Researcher: An arginine on a strand of the target, with a lysine and an aspartate nearby, is the most distinctive residue of this site. The target is ferrous iron transport protein A from a Chloroflexota bacterium, and the binder is a nanobody.

The target sequence is: MVSLPPELAAKVEHAPNAPVDLIVRVKDDPSAHVHELESLGWIVRRTFSLTPSVAIKGPASASLALANKNWVLAIEEDKPVHTM

The starting nanobody is: QVQLVESGGGLVQAGGSLRLSCAASGNFGSRYTVGWYRQTPGSQRELVATISLRGGSYAGNTNYVDSVKGRFTISGDNAKNTVYLQMSSLKPEDTAVYYCNLDDLDLPPGSDYYYWGQGTQVTVSS

Co-folded model of the target and the binder:
């Protein structure tokens, strides 16, 4: 069970249907979790091999079930890319 | 250069139905989602429903937020490049401006890769 970042936890409490883009760090092969993520209501954007992770999109409230998965190491929001 | 046009909004009594349309045109990728979102003044835009396109057809997954599950249905018509939101059993809390969005899944999230329509007002009277 992992902690949600404070901003995400606030959305879960106050705006549960707010769309979020997340990066989920995983213990093992991220592609092995894609179908389970989709069954939980997430749209899977892509997987990353070097630091095993998955970029996903969905409602903020769906983060609660995700935080309880034993294959999840960390959850963070996937910020838009802004070039200075 | 993707253009999205929403239509089908209006005033309806509680318990009623509306069908929203999102007509898409332009040049976009082969892996994308079309989503319906809604927003009331002073609140964040909330997700309502999504449909995923795979290989140029709407054979992909649909998803709904819990508050609309069983009442709203998202669907697509590939021949018309149009996505629909059938709204049934409408409640006053469904009152909002409804927006459709196209999100190219092969690109990172960001404003440059999201396309939004102008919105259509749905008002549900009690």
């Amino acid at each position: 069970m992992v902690s949600l970042p404070p901003e995400l936890a606030a959305k879960v409490e106050h705006a549960p249907n707010a769309p979020v883009d997340l990066i989920v760090r995983v213990k093992d092969d991220p592609s092995a979790h894609v179908h389970e993520l989709e069954s939980l209501g997430w749209i899977v954007r892509r997987t990353f091999s070097l630091t095993p992770s998955v970029a996903i999109k969905g409602p903020a409230s769906a983060s609660l079930a995700l935080a309880n998965k034993n294959w999840v190491l960390a959850i963070e929001e996937d910020k838009p890319v802004h070039t200075m | 250069q993707v253009q999205l046009v929403e239509s089908g909004g209006g005033l309806v009594q509680a318990g009623g139905s509306l069908r929203l349309s999102c007509a898409a045109s332009g040049n976009f990728g082969s892996r994308y989602t079309v989503g319906w979102y809604r927003q009331t003044p002073g609140s964040q835009r909330e997700l309502v429903a999504t449909i995923s396109l795979r290989g140029g057809s709407y054979a992909g997954n649909t998803n709904y937020v819990d508050s609309v599950k069983g009442r709203f249905t998202i669907s697509g018509d590939n021949a018309k490049n149009t996505v629909y939101l059938q709204m049934s059993s409408l409640k006053p809390e469904d009152t909002a401006v409804y927006y459709c969005n196209l999100d190219d899944l092969d690109l990172p999230p960001g404003s440059d890769y999201y396309y939004w329509g102008q919105g259509t007002q749905v008002t549900v009277s009690s």

How do they meet?

Modeller: Every structure and outcome here comes from computation, with no measurement behind it. That arginine is the target's R45. Binder D103, in CDR3, forms salt bridges with it and with target K57, while lying near the like charge of target D21. In CDR1, R31 hydrogen-bonds to the target backbone at V44 and R45. Binder T33, T50 and L105 gather around target I43, and framework residues cover the target's N17, P19, G41, G58 and P59.

Researcher: What does L53→I do in the binder's CDR2?

Modeller: It is expected to reduce affinity. L53 has no lasting contact with the target, and the mutant cannot be placed with confidence, so the contacts do not explain the loss. The starting design remains the running best.

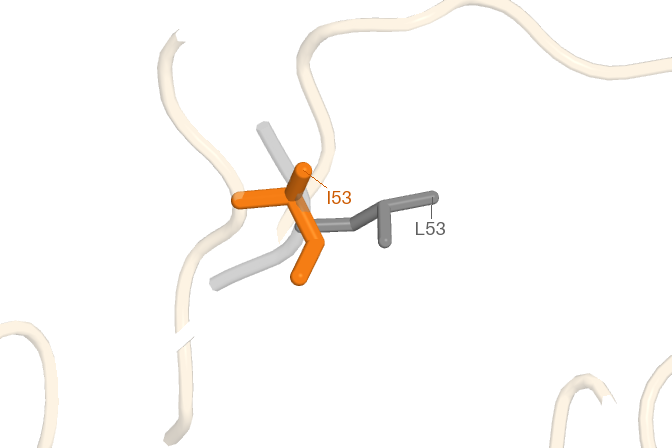
L53→I is shown with the old side chain gray and the new one orange; target residues, blue in close-ups, are too distant to be drawn here. Here and below, any dashes link polar atoms that lie close in one sampled model; some don't hold up in repeat predictions, and the text doesn't count them.

Researcher: And T50→S/L107→G/Y114→W?

Modeller: This mutant is expected to be a much weaker binder. In the running best, T50 of CDR2 rests on target I43, while in CDR3 the L107 backbone hydrogen-bonds to target R45 and Y114 to target D21. The mutant has no reliable pose. Reduced packing, a looser loop or the missing tyrosine hydroxyl could each contribute, but their effects cannot be separated.

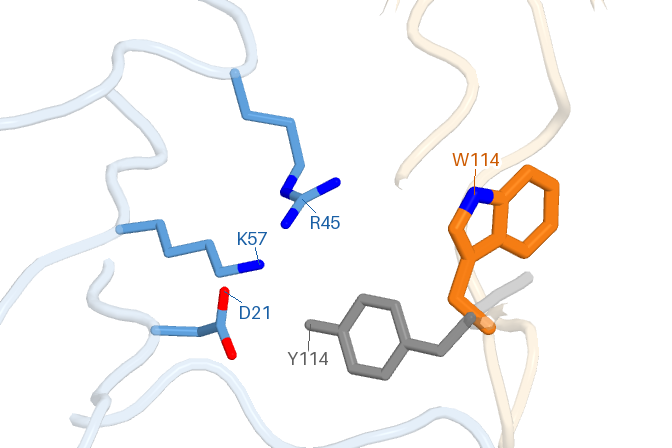
Y114→W is shown with target D21, R45 and K57, the mutant laid onto the earlier design's pose.

Researcher: What about Y32→A in CDR1?

Modeller: It is expected to reduce affinity sharply. Y32 makes no steady contact with the target, and the mutant's placement is uncertain, so the interface offers no explanation. The ring may help shape the binder's loops in this particular sequence.

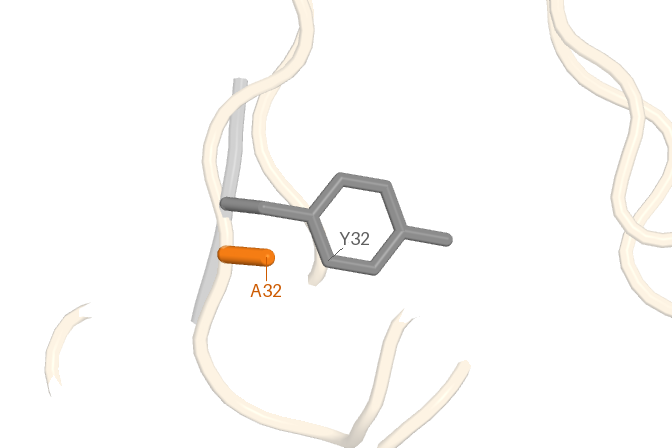
Y32→A is shown, with no target residue near enough to draw.

Researcher: How does Y114→E fare?

Modeller: The mutant is expected to be a stronger binder, and it becomes the running best. The tyrosine's hydrogen bond to target D21 gives way to a salt bridge between glutamate and target K57. A negative charge probably suits this patch because it complements the lysine.

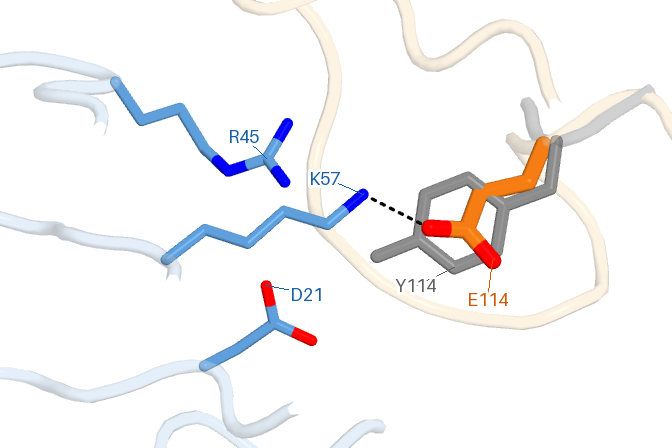
Y114→E is shown beside target D21, R45 and K57.

Researcher: With E114 in place, what comes of L107→H?

Modeller: A weaker binder is expected, so leucine stays. The backbone hydrogen bond from position 107 to target R45 disappears, and histidine finds no stable partner. Binder R54 gains a salt bridge with target E38, N101 a hydrogen bond to target K57, and Y113 packing against target R45, while D103 is no longer close to target D21. However, R31 loses its bond to the target's R45 backbone, and T50 leaves target I43. The new contacts apparently do not repay those losses.

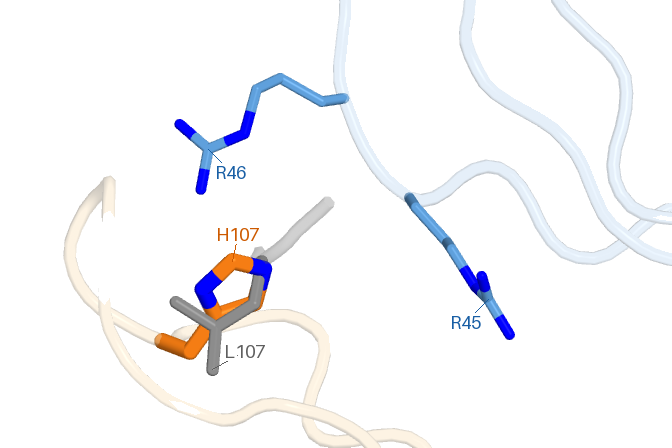
L107→H is shown with target R45 and R46, the old binder laid onto the new pose.

Researcher: And L107→W at the same position?

Modeller: That is expected to reduce affinity greatly. L107 bonds to target R45 through its backbone, which a larger side chain would not directly strengthen. The indole may be hard to accommodate, though there is no dependable pose to show it.

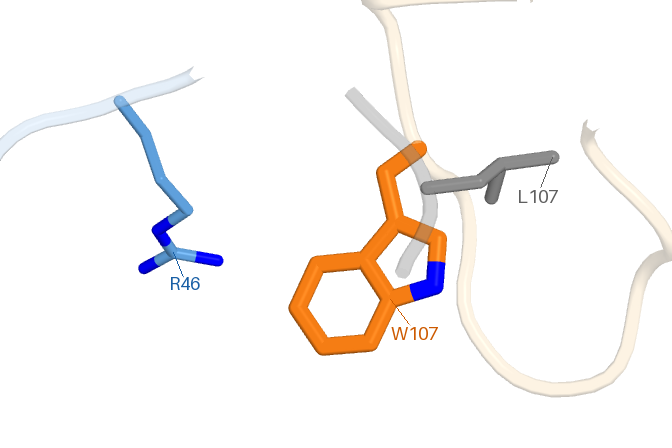
L107→W is shown near target R46, the mutant laid onto the earlier design's pose.

Researcher: What happens with T33→I/D104→E/E114→L?

Modeller: The combination is expected to be a far weaker binder. Beforehand, T33 lies against target I43, the D104 backbone bonds to target R45, and E114 pairs with target K57. Afterwards, the binding arrangement is unclear. Leucine cannot keep that salt bridge, a plausible cost, but no single mutation can be blamed.

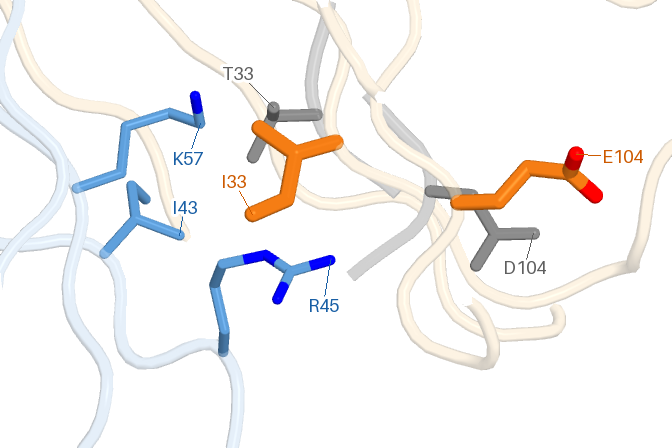
T33→I/D104→E is shown with target I43, R45 and K57.

Researcher: What does P108→G do in CDR3?

Modeller: It is expected to reduce affinity by a wide margin. P108 only grazes target R45, so direct contact explains little, and the mutant has no settled pose. Proline restricts the backbone whereas glycine frees it, which suggests that P108 holds the loop in a useful shape.

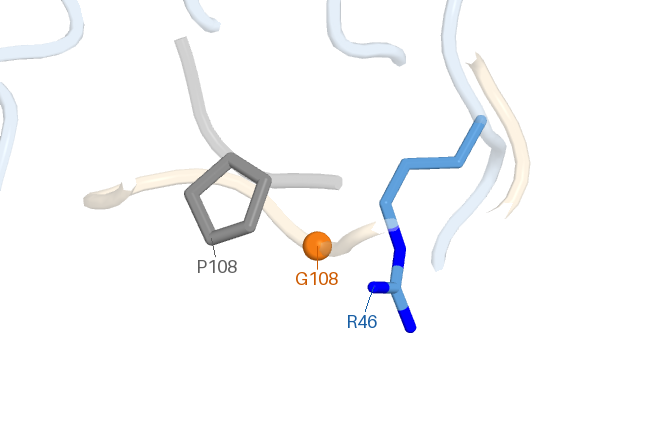
P108→G is shown near target R46.

Researcher: And D103→F?

Modeller: A much weaker binder is expected. Phenylalanine removes the like charge near target D21, but cannot make the aspartate's salt bridges to target R45 and K57. The mutant is not confidently placed; the likely reading is that a bulky, nonpolar ring is a poor partner for those positive charges.

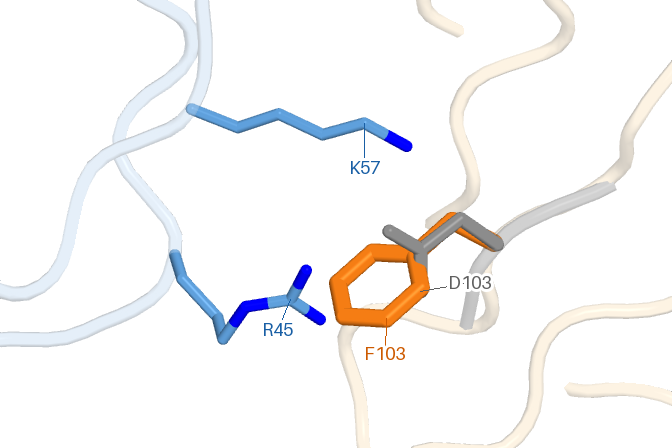
D103→F is shown with target R45 and K57, the mutant laid onto the earlier design's pose.

Researcher: How about G110→E, further along CDR3?

Modeller: This mutation is expected to reduce affinity severely. G110 just brushes target P80, and no trustworthy pose emerges with glutamate. The loop may need glycine's backbone freedom or small size, though the contacts alone cannot say.

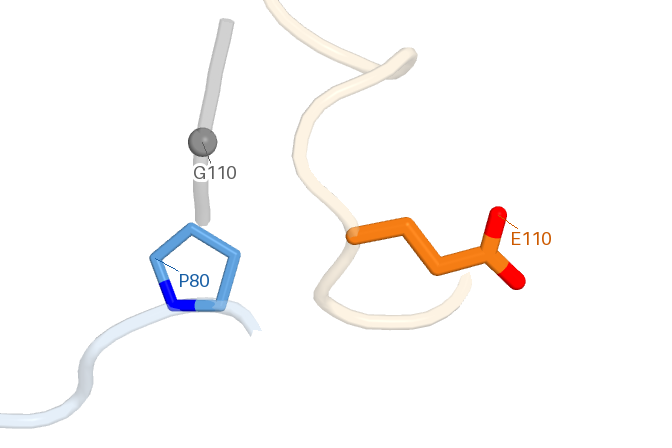
G110→E is shown beside target P80, the mutant laid onto the earlier design's pose.

Researcher: What is the prediction for P108→E?

Modeller: The mutant is expected to be a far weaker binder. Proline's light touch on target R45 might suggest an opening for a salt bridge, but the mutant has no clear binding mode. As with glycine, losing proline's constraint may be what matters.

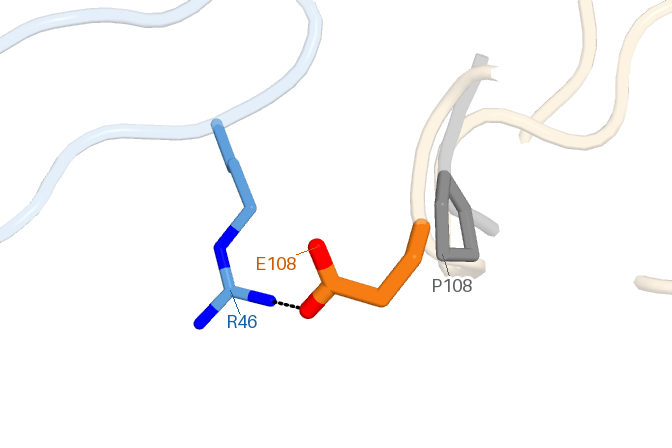
P108→E is shown near target R46.

Researcher: What about T33→L in CDR1?

Modeller: It is expected to enhance affinity, and L33 joins E114 in the running best. Threonine contacts target I43; leucine keeps that contact and also reaches target K57. Its longer nonpolar side chain probably fits against both the isoleucine and the hydrocarbon stem of the lysine.

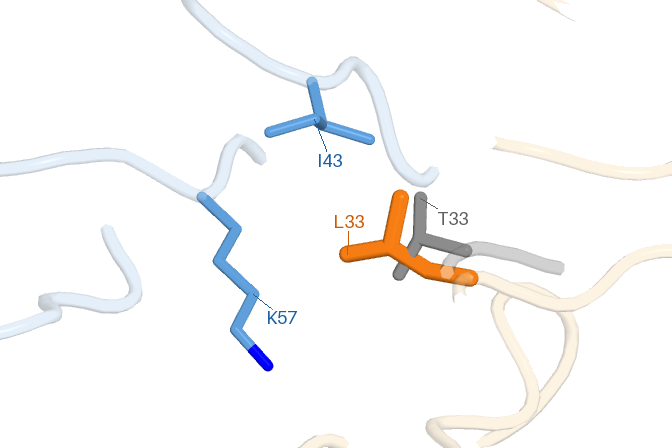
T33→L is shown with target I43 and K57.

Researcher: On that background, how does L107→P/P108→N/E114→Q do?

Modeller: It is expected to be a much weaker binder. The running best has L107's backbone bond and P108's glancing contact with target R45, plus E114's salt bridge to target K57. The mutant's contacts cannot be read reliably. Shifting the proline could reshape the loop, and glutamine lacks the charge for a salt bridge, but neither effect is isolated.

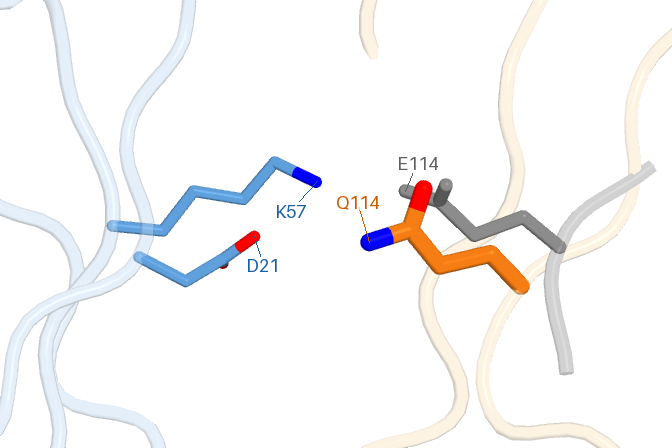
E114→Q is shown with target D21 and K57.

Researcher: And Y32→A/L33→V/L107→H?

Modeller: Together they are expected to enhance affinity, and all three enter the running best. A32, like the tyrosine, has no steady target contact. V33 stays against target I43 but no longer reaches target K57. H107 keeps the backbone bond to target R45, although binder D104 loses its own.

These contacts do not explain the gain. Y32→A and L107→H are each unfavorable alone in earlier backgrounds, so their effects seem to depend on the surrounding sequence, and none of the three can take the credit.

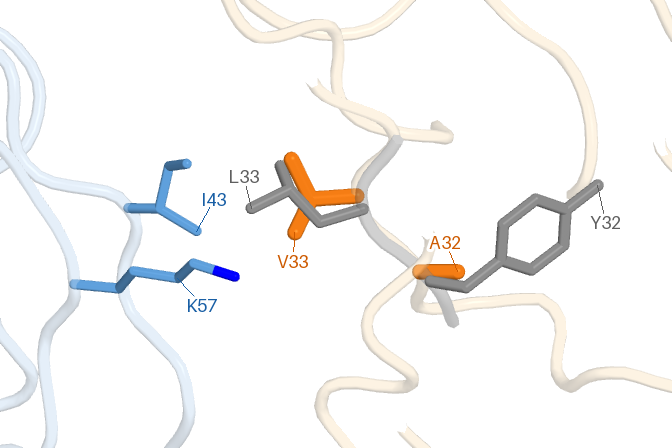
Y32→A/L33→V is shown with target I43 and K57.

Researcher: With histidine next door, what does P108→Q do?

Modeller: It is expected to reduce affinity greatly. The faint contact with target R45 goes, and glutamine makes no lasting one. Binder N101 gains a hydrogen bond to target K57, and Y113 bonds to and lies against target R45. But R31 loses its bonds to the target backbone at V44 and R45, and L47 comes off target G58. A change in CDR3 shape seems to spread across the interface.

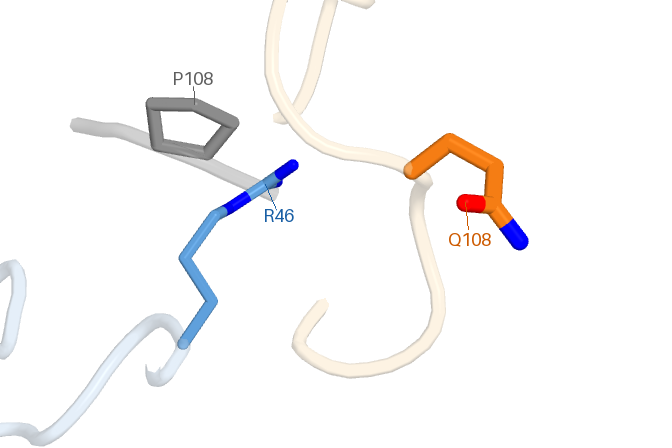
P108→Q is shown near target R46, the old binder laid onto the new pose.

Researcher: And P108→N by itself?

Modeller: Here too a far weaker binder is expected. Asparagine does not hold even proline's marginal contact with target R45. Binder R31 loses its bond to the target's V44 backbone, and L105 parts from target I43. D103 is no longer near target D21, but that relief is apparently insufficient. This again fits a structural role for proline.

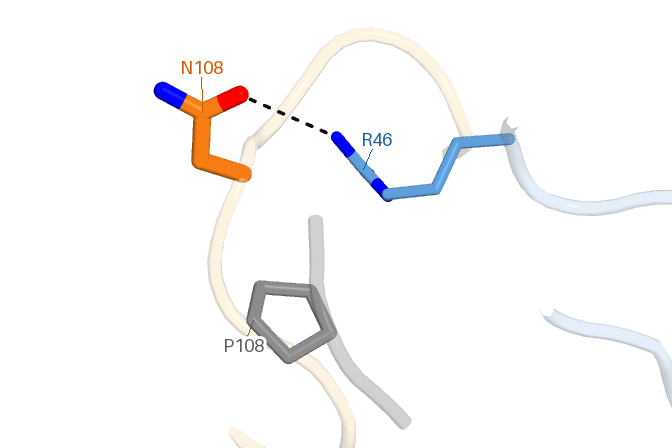
P108→N is shown near target R46, the old binder laid onto the new pose.

Researcher: What comes of R31→Q/T50→P/D103→N?

Modeller: These mutations are expected to reduce affinity steeply, leaving the running best unchanged. R31 bonds to the target backbone at V44 and R45, T50 touches target I43, and D103 pairs with target R45 and K57. No convincing pose remains for the mutant. Glutamine's shorter reach, proline's effect on the backbone and asparagine's lack of charge are all possible causes.

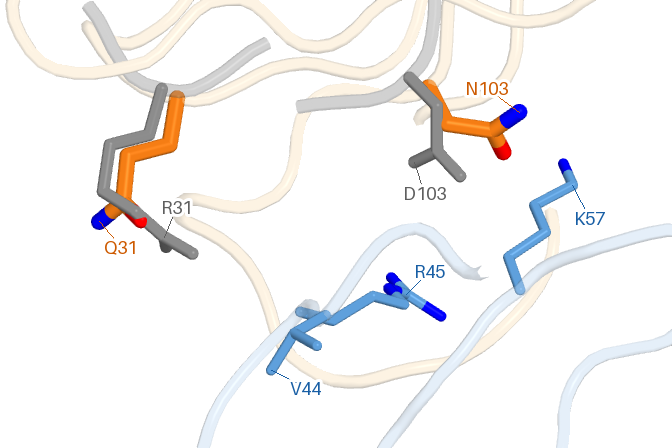
R31→Q/D103→N is shown with target V44, R45 and K57.

Researcher: Which design is best overall?

Modeller: The one carrying Y32→A/T33→V/L107→H/Y114→E relative to the start. It is expected to be a much stronger binder than the starting nanobody, and its interface is predicted with confidence.

Its sequence is: QVQLVESGGGLVQAGGSLRLSCAASGNFGSRAVVGWYRQTPGSQRELVATISLRGGSYAGNTNYVDSVKGRFTISGDNAKNTVYLQMSSLKPEDTAVYYCNLDDLDHPPGSDYEYWGQGTQVTVSS

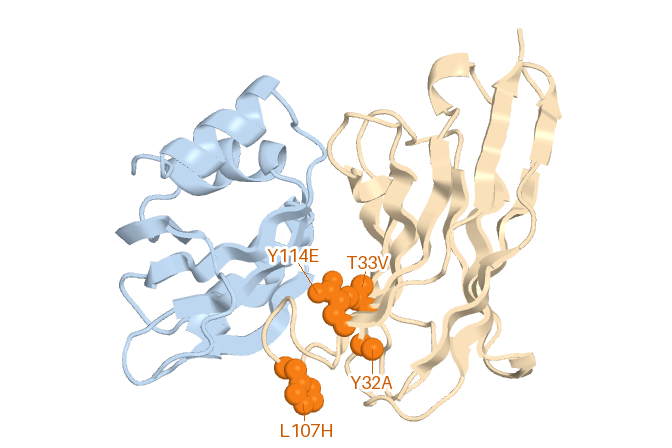
The whole final complex is shown with the target pale blue, the binder pale orange and the side chains that differ from the start as orange spheres.

Researcher: So what does this target want from a binder?

Modeller: The predictions favor acidic side chains facing its basic patch: binder D103 against target R45 and K57, and binder E114 against that same lysine. Around target I43 they favor nonpolar packing, with leucine or, in the final combination, valine at binder position 33, alongside T50 and L105. They also favor poses in which binder R31 bonds to the target backbone at V44 and R45.

The framework supplies contacts that no mutant tests. Binder Y37 meets target P19 and K57, N63 meets target G41, and binder E46, L47 and V65 together cover target N17, G58 and P59.

In CDR3, the predictions favor keeping P108 and G110, probably to shape a loop in which position 107 bonds to target R45 through its backbone and P109 lies against target D21, R45 and D78. They disfavor glycine, glutamate, glutamine or asparagine at binder position 108, glutamate at 110, phenylalanine at 103, tryptophan at 107 and isoleucine at 53. Binder A32 and H107 are favored only in combination with V33, so they are best treated as a set.